# A minibinder on an NlpC/P60 domain

The starting design, a 70-residue minibinder, lay across an NlpC/P60 domain-containing protein from Enterobacterales. Nothing was measured in the laboratory: every structure and outcome here was computed.

Target: MTKDEFIRRAVGLPWVDRACNWRAMDCWGVVVMYFRYVYGEELPCVEGYSTGERTIIDGFQGQIQNGKWREVTTPSGDCIAFMLFKNGIASHVGVVVDEQYVLHAAGDAQTEGQVRCDRLDLFRRFHRGEMRFYRYEGCRCW

Starting design: DILNKFTKEQKEEIKKIIEKYGLEGYVPPSLILGFLYKGKLYSRNKNIKPSPEAIEEIEKFLDKVVKELQ

Predicted complex (target, then binder):
Amino acid sequence: MTKDEFIRRAVGLPWVDRACNWRAMDCWGVVVMYFRYVYGEELPCVEGYSTGERTIIDGFQGQIQNGKWREVTTPSGDCIAFMLFKNGIASHVGVVVDEQYVLHAAGDAQTEGQVRCDRLDLFRRFHRGEMRFYRYEGCRCW
Amino acid sequence: DILNKFTKEQKEEIKKIIEKYGLEGYVPPSLILGFLYKGKLYSRNKNIKPSPEAIEEIEKFLDKVVKELQ
């Protein structure tokens, strides 16, 4: 699936906690679906996430610590995820598209969230917290 | 919500652009700003197909906001 085809299909889907399908996606669900359909890469499971025992943020941080993702200074190329920090606390994840956009689902149980495609330059500046970028090491298998 | 980060003047400016192109009734401004990709607006609401001119004006507005935020 091309990036354009994925974005056209995914943007506007509702945010649903732990959702990862073409009806709904949470923040991690967007990352999983994008890697699966655009890159053909099945990302590792986050242990306990599907049962509610672990937050997606804790799980993603664990994958980074285990070397599944490498931090990069410049979010260029493919297979780039971001993590958003708010007051030093990791709070959100998504995908970087073409070094120009972020594709992510923002929401919670109280509000209607949706899959969004925000300009990276605007998103970075509006989120005064720190963004960090990570390349998935599994994508090295070209 | 990204609109909460805009100044009052910026909120009024984007609101006027949305009204100018008749987009007000279909997509809230915050959703329009979050659906732009490669000069196109992507939304599951298929009744909303902004003209190239509308997209260009929205993109210019965003460029200005980015410059003001440093």
């Amino acid at each position: 699936m091309t990036k354009d085809e994925f974005i056209r299909r995914a943007v506007g889907l509702p945010w649903v906690d732990r959702a990862c399908n073409w009806r709904a996606m949470d923040c991690w669900g967007v990352v999983v679906m994008y890697f699966r359909y655009v890159y053909g890469e099945e990302l590792p499971c986050v242990e306990g996430y599907s049962t509610g025992e672990r937050t997606i943020i804790d799980g993603f941080q664990g994958q980074i610590q285990n070397g599944k993702w490498r931090e990069v200074t410049t979010p260029s190329g493919d297979c780039i995820a971001f993590m958003l920090f708010k007051n030093g606390i990791a709070s959100h994840v998504g995908v970087v598209v073409d070094e120009q956009y972020v594709l992510h689902a923002a929401g919670d149980a109280q509000t209607e969230g949706q899959v969004r495609c925000d300009r990276l330059d605007l998103f970075r500046r509006f989120h005064r917290g720190e963004m960090r970028f990570y390349r998935y090491e599994g994508c090295r298998c070209w | 919500d990204i609109l909460n980060k805009f100044t009052k003047e910026q909120k009024e400016e984007i609101k006027k652009i949305i009204e100018k192109y008749g987009l007000e009734g279909y997509v809230p401004p915050s959703l329009i700003l979050g659906f732009l990709y490669k000069g196109k607006l992507y939304s599951r609401n298929k009744n909303i197909k902004p003209s190239p001119e509308a997209i260009e004006e929205i993109e210019k507005f965003l460029d200005k906001v980015v410059k003001e935020l440093q």

The binder's second helix met a target strand running from Q114 to R119. The following loop reached the target's N-terminal helix and Y101, while the third helix and N-terminal loop gathered around target L122 and F126. Each variant was compared with the parent sequence, the best design up to that point.

## 1. D63N

Binder D63, in the third helix, formed a salt bridge with target R119. Swapping it for asparagine brought a large predicted loss. No reliable pose emerged, so new contacts could not be assigned. Removing the charge may have unsettled this particular interface.

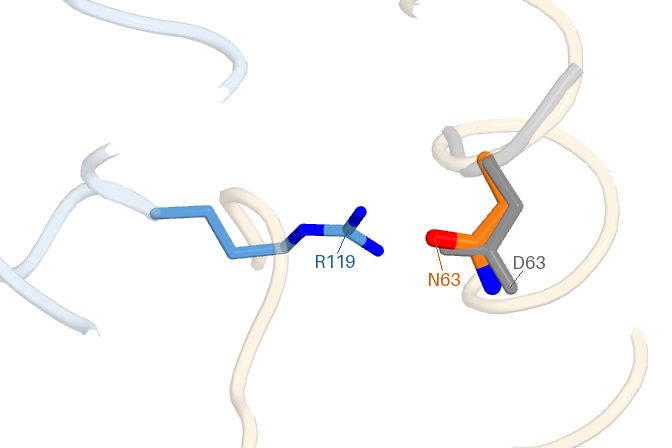
D63N laid onto the parent's pose near target R119, with the old side chain gray, the new one orange and target residues blue. Each close-up shows one of several predicted models, with close polar atoms joined by dashes; the description keeps to bonds found in a majority of the models.

## 2. L31K+Y37I+Y42K+S43F

Binder L31 rested on target Q114 and Y42 on R8, while S43 had no regular partner. Binder Y37 covered target D4, I7, V97, Y101 and C117 and hydrogen-bonded to D98. The variant underperformed badly in silico. Its placement was uncertain, and although losing the broad Y37 contact was a plausible cause, no swap was isolated.

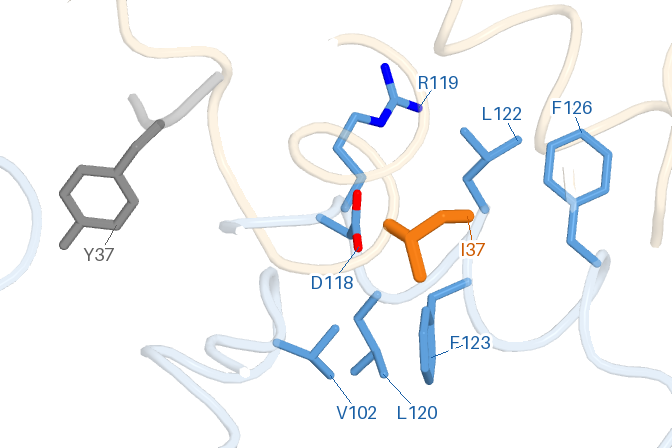
Y37I laid onto the parent's pose, with target R119, L122, F123 and F126 among the residues drawn.

## 3. L31F

In the second helix, binder L31 lay against target Q114. With phenylalanine there, predicted affinity rose sharply, and this became the parent sequence. The ring kept the same partner, perhaps offering its amide a broader, flatter surface. Nearby, binder K38 switched its salt bridge from target D98 to D4, and Y37 let go of target V97 and D98.

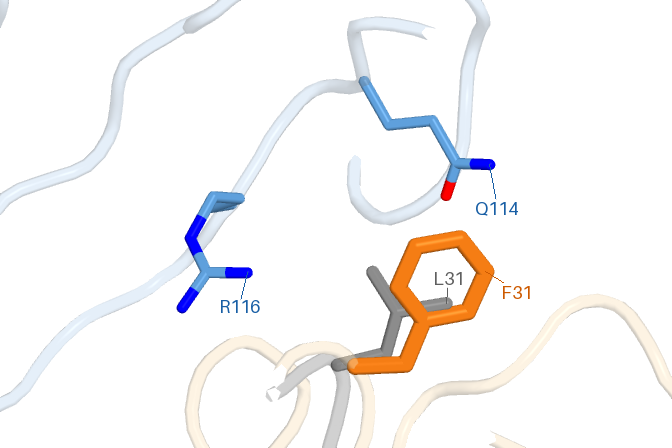
L31F beside target Q114 and R116.

## 4. V27P+P28S+F35S+V66L

Binder V27 and P28 had no lasting contacts. Binder F35 touched target V11, G12 and Q114, and V66 met target D121, L122 and R125. The combination gave a predicted gain and was carried forward.

Binder L66 kept the valine's partners, P27 grazed target E112, and S35 only brushed target V11 and C117. Binder S30 added a side-chain hydrogen bond to target R116, and F31 reached target G12, possibly using room left by F35. The credit could not be divided.

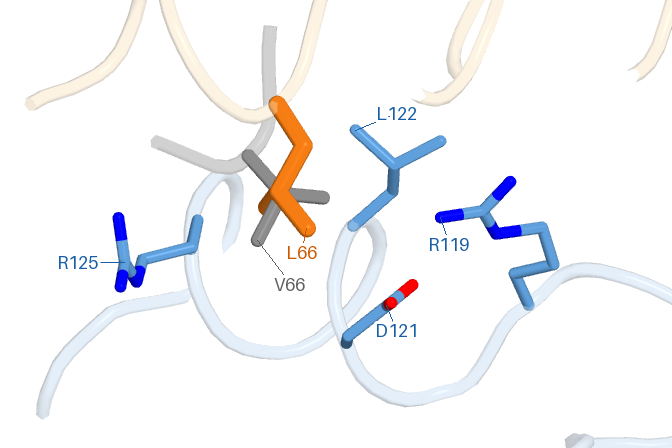
V66L among target R119, D121, L122 and R125.

## 5. S35P+L36A+Y37Q+Y42V

In the central loop, binder S35 and L36 made glancing contacts, Y37 filled its patch around target I7 and Y101, and Y42 met target I7 and R8. Predicted affinity fell steeply. The binder shifted, with P35 taking over part of the Y37 patch and the other three new residues disengaged. Binder S30 and F31 lost target R116 and Q114, suggesting that this loop helped position the second helix.

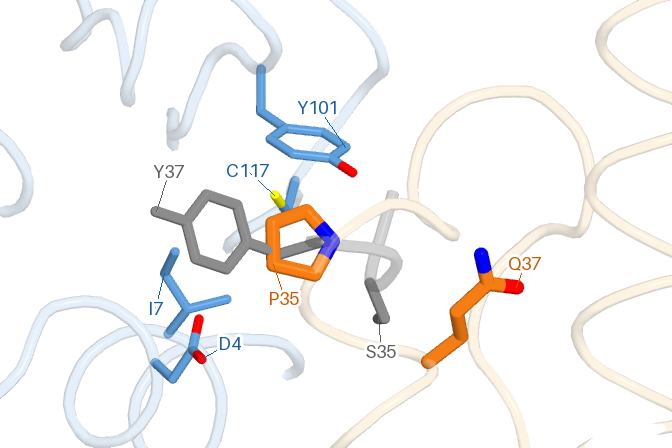
Y37Q and S35P near target D4, I7, Y101 and C117, with the old binder laid onto the new pose.

## 6. I2R+L36M+R44Q+L62Y

Binder I2 touched target F126, L36 skimmed Y101 and C117, and L62 lay on R119 and L122. Binder R44 contacted target G12 and L13 and hydrogen-bonded to the R9 backbone. These swaps were expected to reduce affinity greatly. Binder R2 moved to target H127, while M36 and Y62 kept the old partners. Binder Q44 lacked the bond to R9, and S30 lost its side-chain bond to target R116. Either might have mattered, despite new bonds elsewhere.

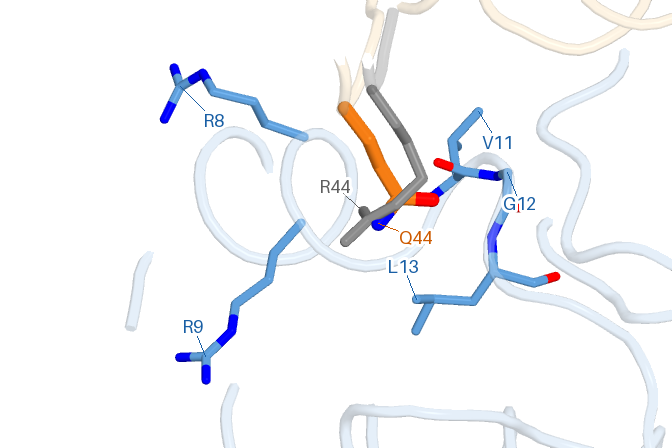
R44Q alongside target R8, R9, V11, G12 and L13.

## 7. G34W

Binder G34, in the second helix, shared a backbone hydrogen bond with target C117. Tryptophan produced a large predicted loss. The indole reached target D118, L122 and F126, but the C117 bond disappeared, as did both bonds from binder S30 to target R116. Its bulk probably disturbed the helix's close approach to the strand.

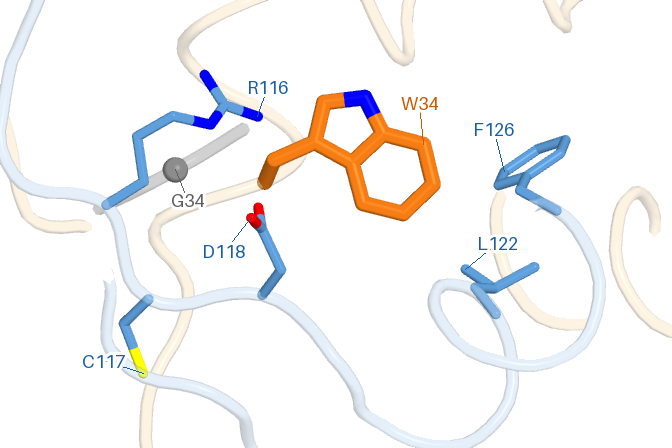
G34W with target R116, C117, D118, L122 and F126.

## 8. G34Y

Tyrosine replaced the same binder glycine opposite target C117. It fell far short of the parent sequence in silico. The backbone bond survived and the ring met target R116 and D118, yet binder S30 again lost both bonds to R116. Both aromatic swaps thus seemed to add surface at the expense of neighboring hydrogen bonds.

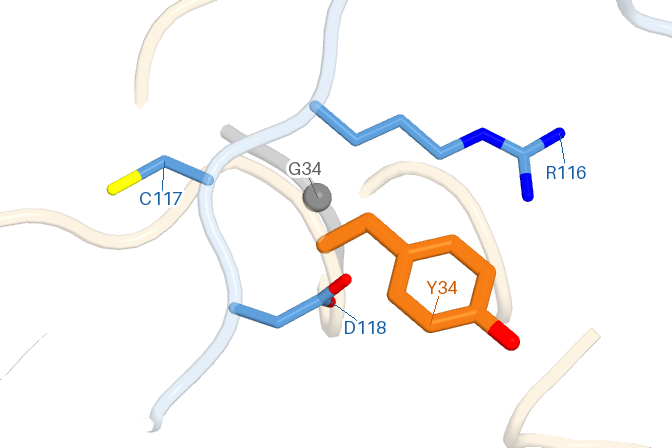
G34Y next to target R116, C117 and D118.

## 9. F6N+L33F+L36F+Y37G

Binder F6 leaned on target F126, L33 skimmed the R116–D118 stretch, L36 grazed Y101 and C117, and Y37 occupied the I7 patch. Predicted affinity dropped substantially. In a shifted pose, binder F36 met target Y101, but N6 had no partner, G37 and F33 hardly engaged, and F31 left target G12 and Q114. Removing two contacting rings probably outweighed adding two elsewhere.

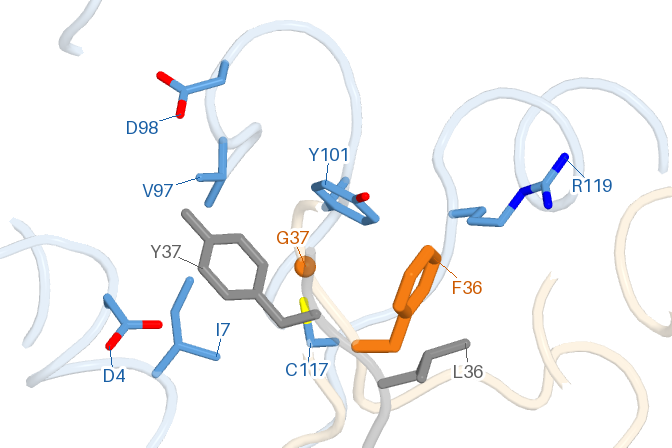
Y37G and L36F near target D4, I7, Y101 and C117.

## 10. F6Y+I32L

Binder F6 sat against target F126, while I32, in the second helix, made no consistent contact. The pair outperformed the parent sequence in silico and replaced it. Binder Y6 retained F126, L32 stayed off the target, and F31 gained a backbone hydrogen bond to target Q114. A subtle repositioning of the helix may have helped, but neither swap was tested alone.

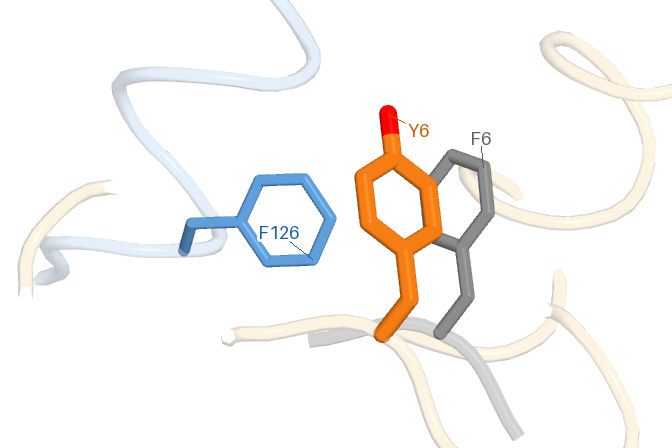
F6Y against target F126.

## 11. Y6F+L36A

Binder Y6 contacted target F126, and L36 lay at the fringe of target Y101 and C117. The result was a large predicted loss. Both new residues kept those partners, though binder F31 lost its backbone bond to target Q114. The contacts explained little. The loss exceeded the preceding gain, hinting that L36 might support the binder's own loop.

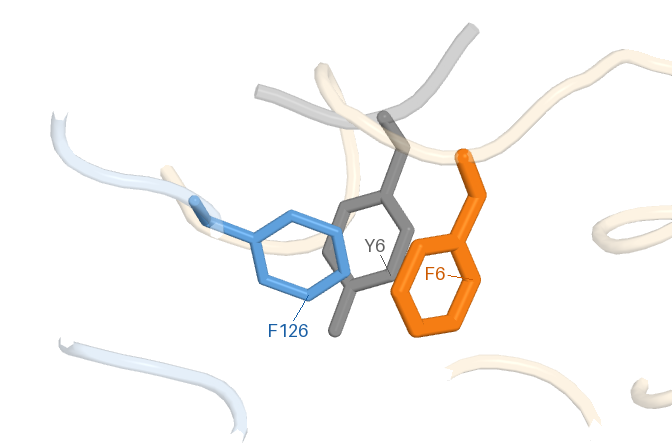
Y6F against target F126.

## 12. L33N+R44I

Binder L33 lightly touched target R116, C117 and D118, and R44 lay along target G12 and L13. Together the swaps were expected to reduce affinity severely. Binder N33 hydrogen-bonded to target D118, and I44 met G12 and Q114. However, binder S30 lost its side-chain bond to target R116 and F31 left G12, so the new contacts may have come with a poorer fit of the helix.

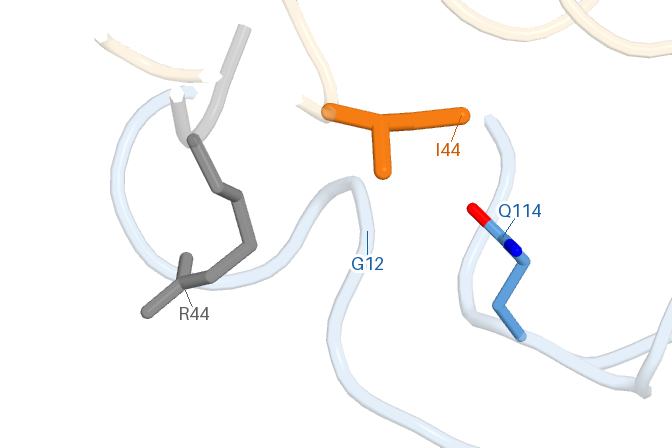
R44I near target G12 and Q114, with the old binder laid onto the new pose.

## 13. Y42F

The loop residue Y42 of the binder rested on target R8. Removing its hydroxyl left predicted affinity essentially unchanged, and the parent sequence stayed. Phenylalanine kept R8 and added target V11, suggesting that the ring alone sufficed.

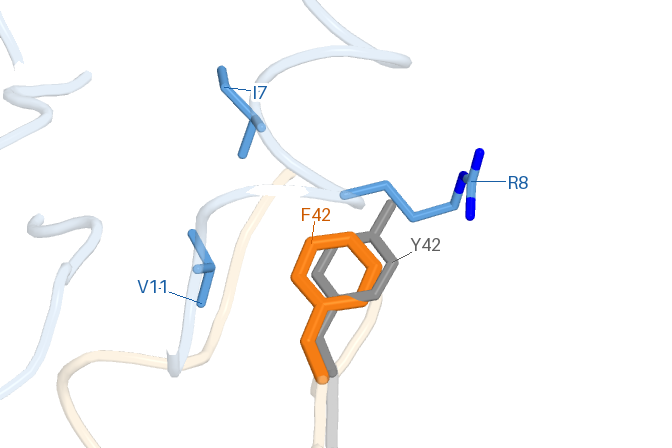
Y42F beside target I7, R8 and V11.

## 14. I2L+D63Y

Binder I2 now nestled against target L84, H92 and F123, and D63 still paired with target R119. The variant performed about as well as the parent sequence in silico and was not kept. Binder L2 met target D118, F123 and H127, while Y63 only grazed R119. The salt bridge was therefore not always required. Unlike in variant 1, the improved interface or the accompanying swap may have compensated.

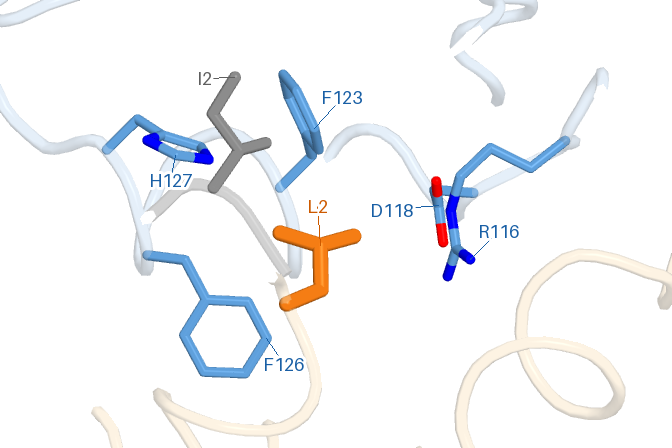
I2L near target D118, F123 and H127, with the old binder laid onto the new pose.

## 15. P27M+R44N+L62D+V65I

Binder P27 touched target E112, R44 met G12 and L13, L62 covered R119 and L122, and V65 adjoined L122. Predicted affinity fell a long way. Binder M27 disengaged, N44 made only faint contact, D62 lost target R119, and I65 kept L122. Both bonds from binder S30 to target R116 vanished. Placing a carboxylate against the nonpolar L122 was one of several possible costs.

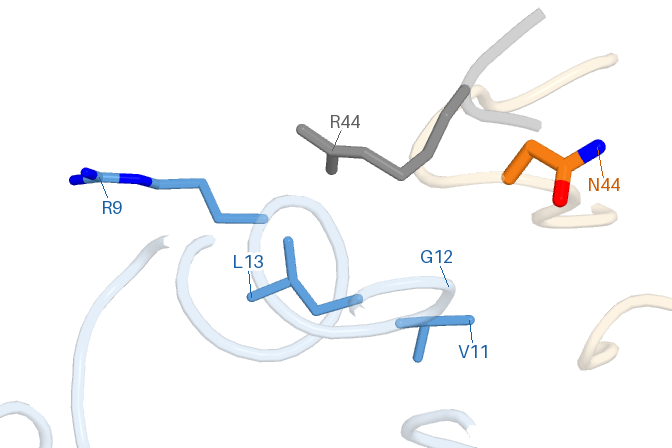
R44N near target R9, V11, G12 and L13.

## 16. N4R+S30W

Binder N4 had no regular partner, whereas S30 hydrogen-bonded to target R116 through both backbone and side chain. The pair gave a predicted loss. Binder R4 brushed target Q110, and W30 lay against R116 with only the backbone bond remaining. The ring probably failed to make up for the serine hydroxyl, though N4R may have contributed.

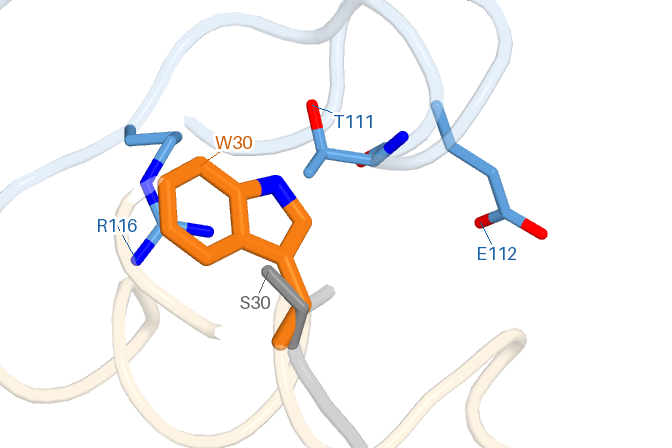
S30W with target T111, E112 and R116.

## What the predictions favored

Variant 10 was the best overall, carrying F6Y+V27P+P28S+L31F+I32L+F35S+V66L. It had a confidently modelled interface and a large predicted gain over the start.

Final design: DILNKYTKEQKEEIKKIIEKYGLEGYPSPSFLLGSLYKGKLYSRNKNIKPSPEAIEEIEKFLDKVLKELQ

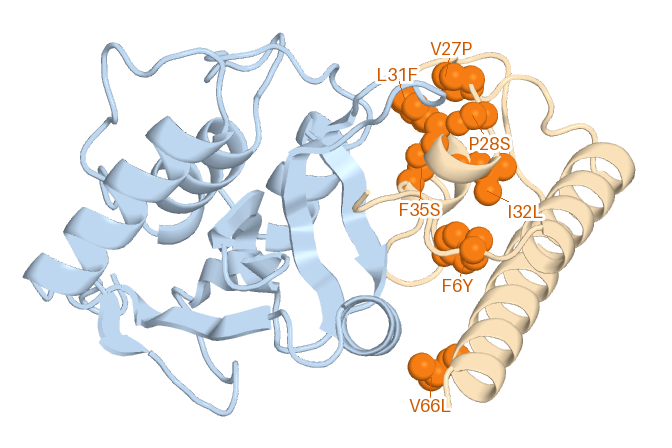
The final complex, with the target pale blue, the binder pale orange and the changed side chains as orange spheres.

The predictions favored a close fit along the target's Q114–C117 strand: a small hydrogen-bonding side chain at binder position 30 for R116, phenylalanine at 31 for Q114, and glycine at 34 opposite C117. Single swaps directly supported the last two.

On one flank, they favored tyrosine at binder 37 over target I7 and Y101, and either tyrosine or phenylalanine at 42 against target R8. On the other, the best design covered target L122 and F126 with aliphatic residues at binder 62, 65, 66 and 69 and a ring at 6. Aspartate at binder 63 suited target R119 but appeared replaceable in some settings.

Binder L36, Y37 and R44 were best retained, since every variant altering them lost heavily in silico, though always alongside other swaps. Above all, the predictions disfavored bulk at binder 34 and new contacts that came at the cost of the hydrogen bonds between binder S30 and target R116.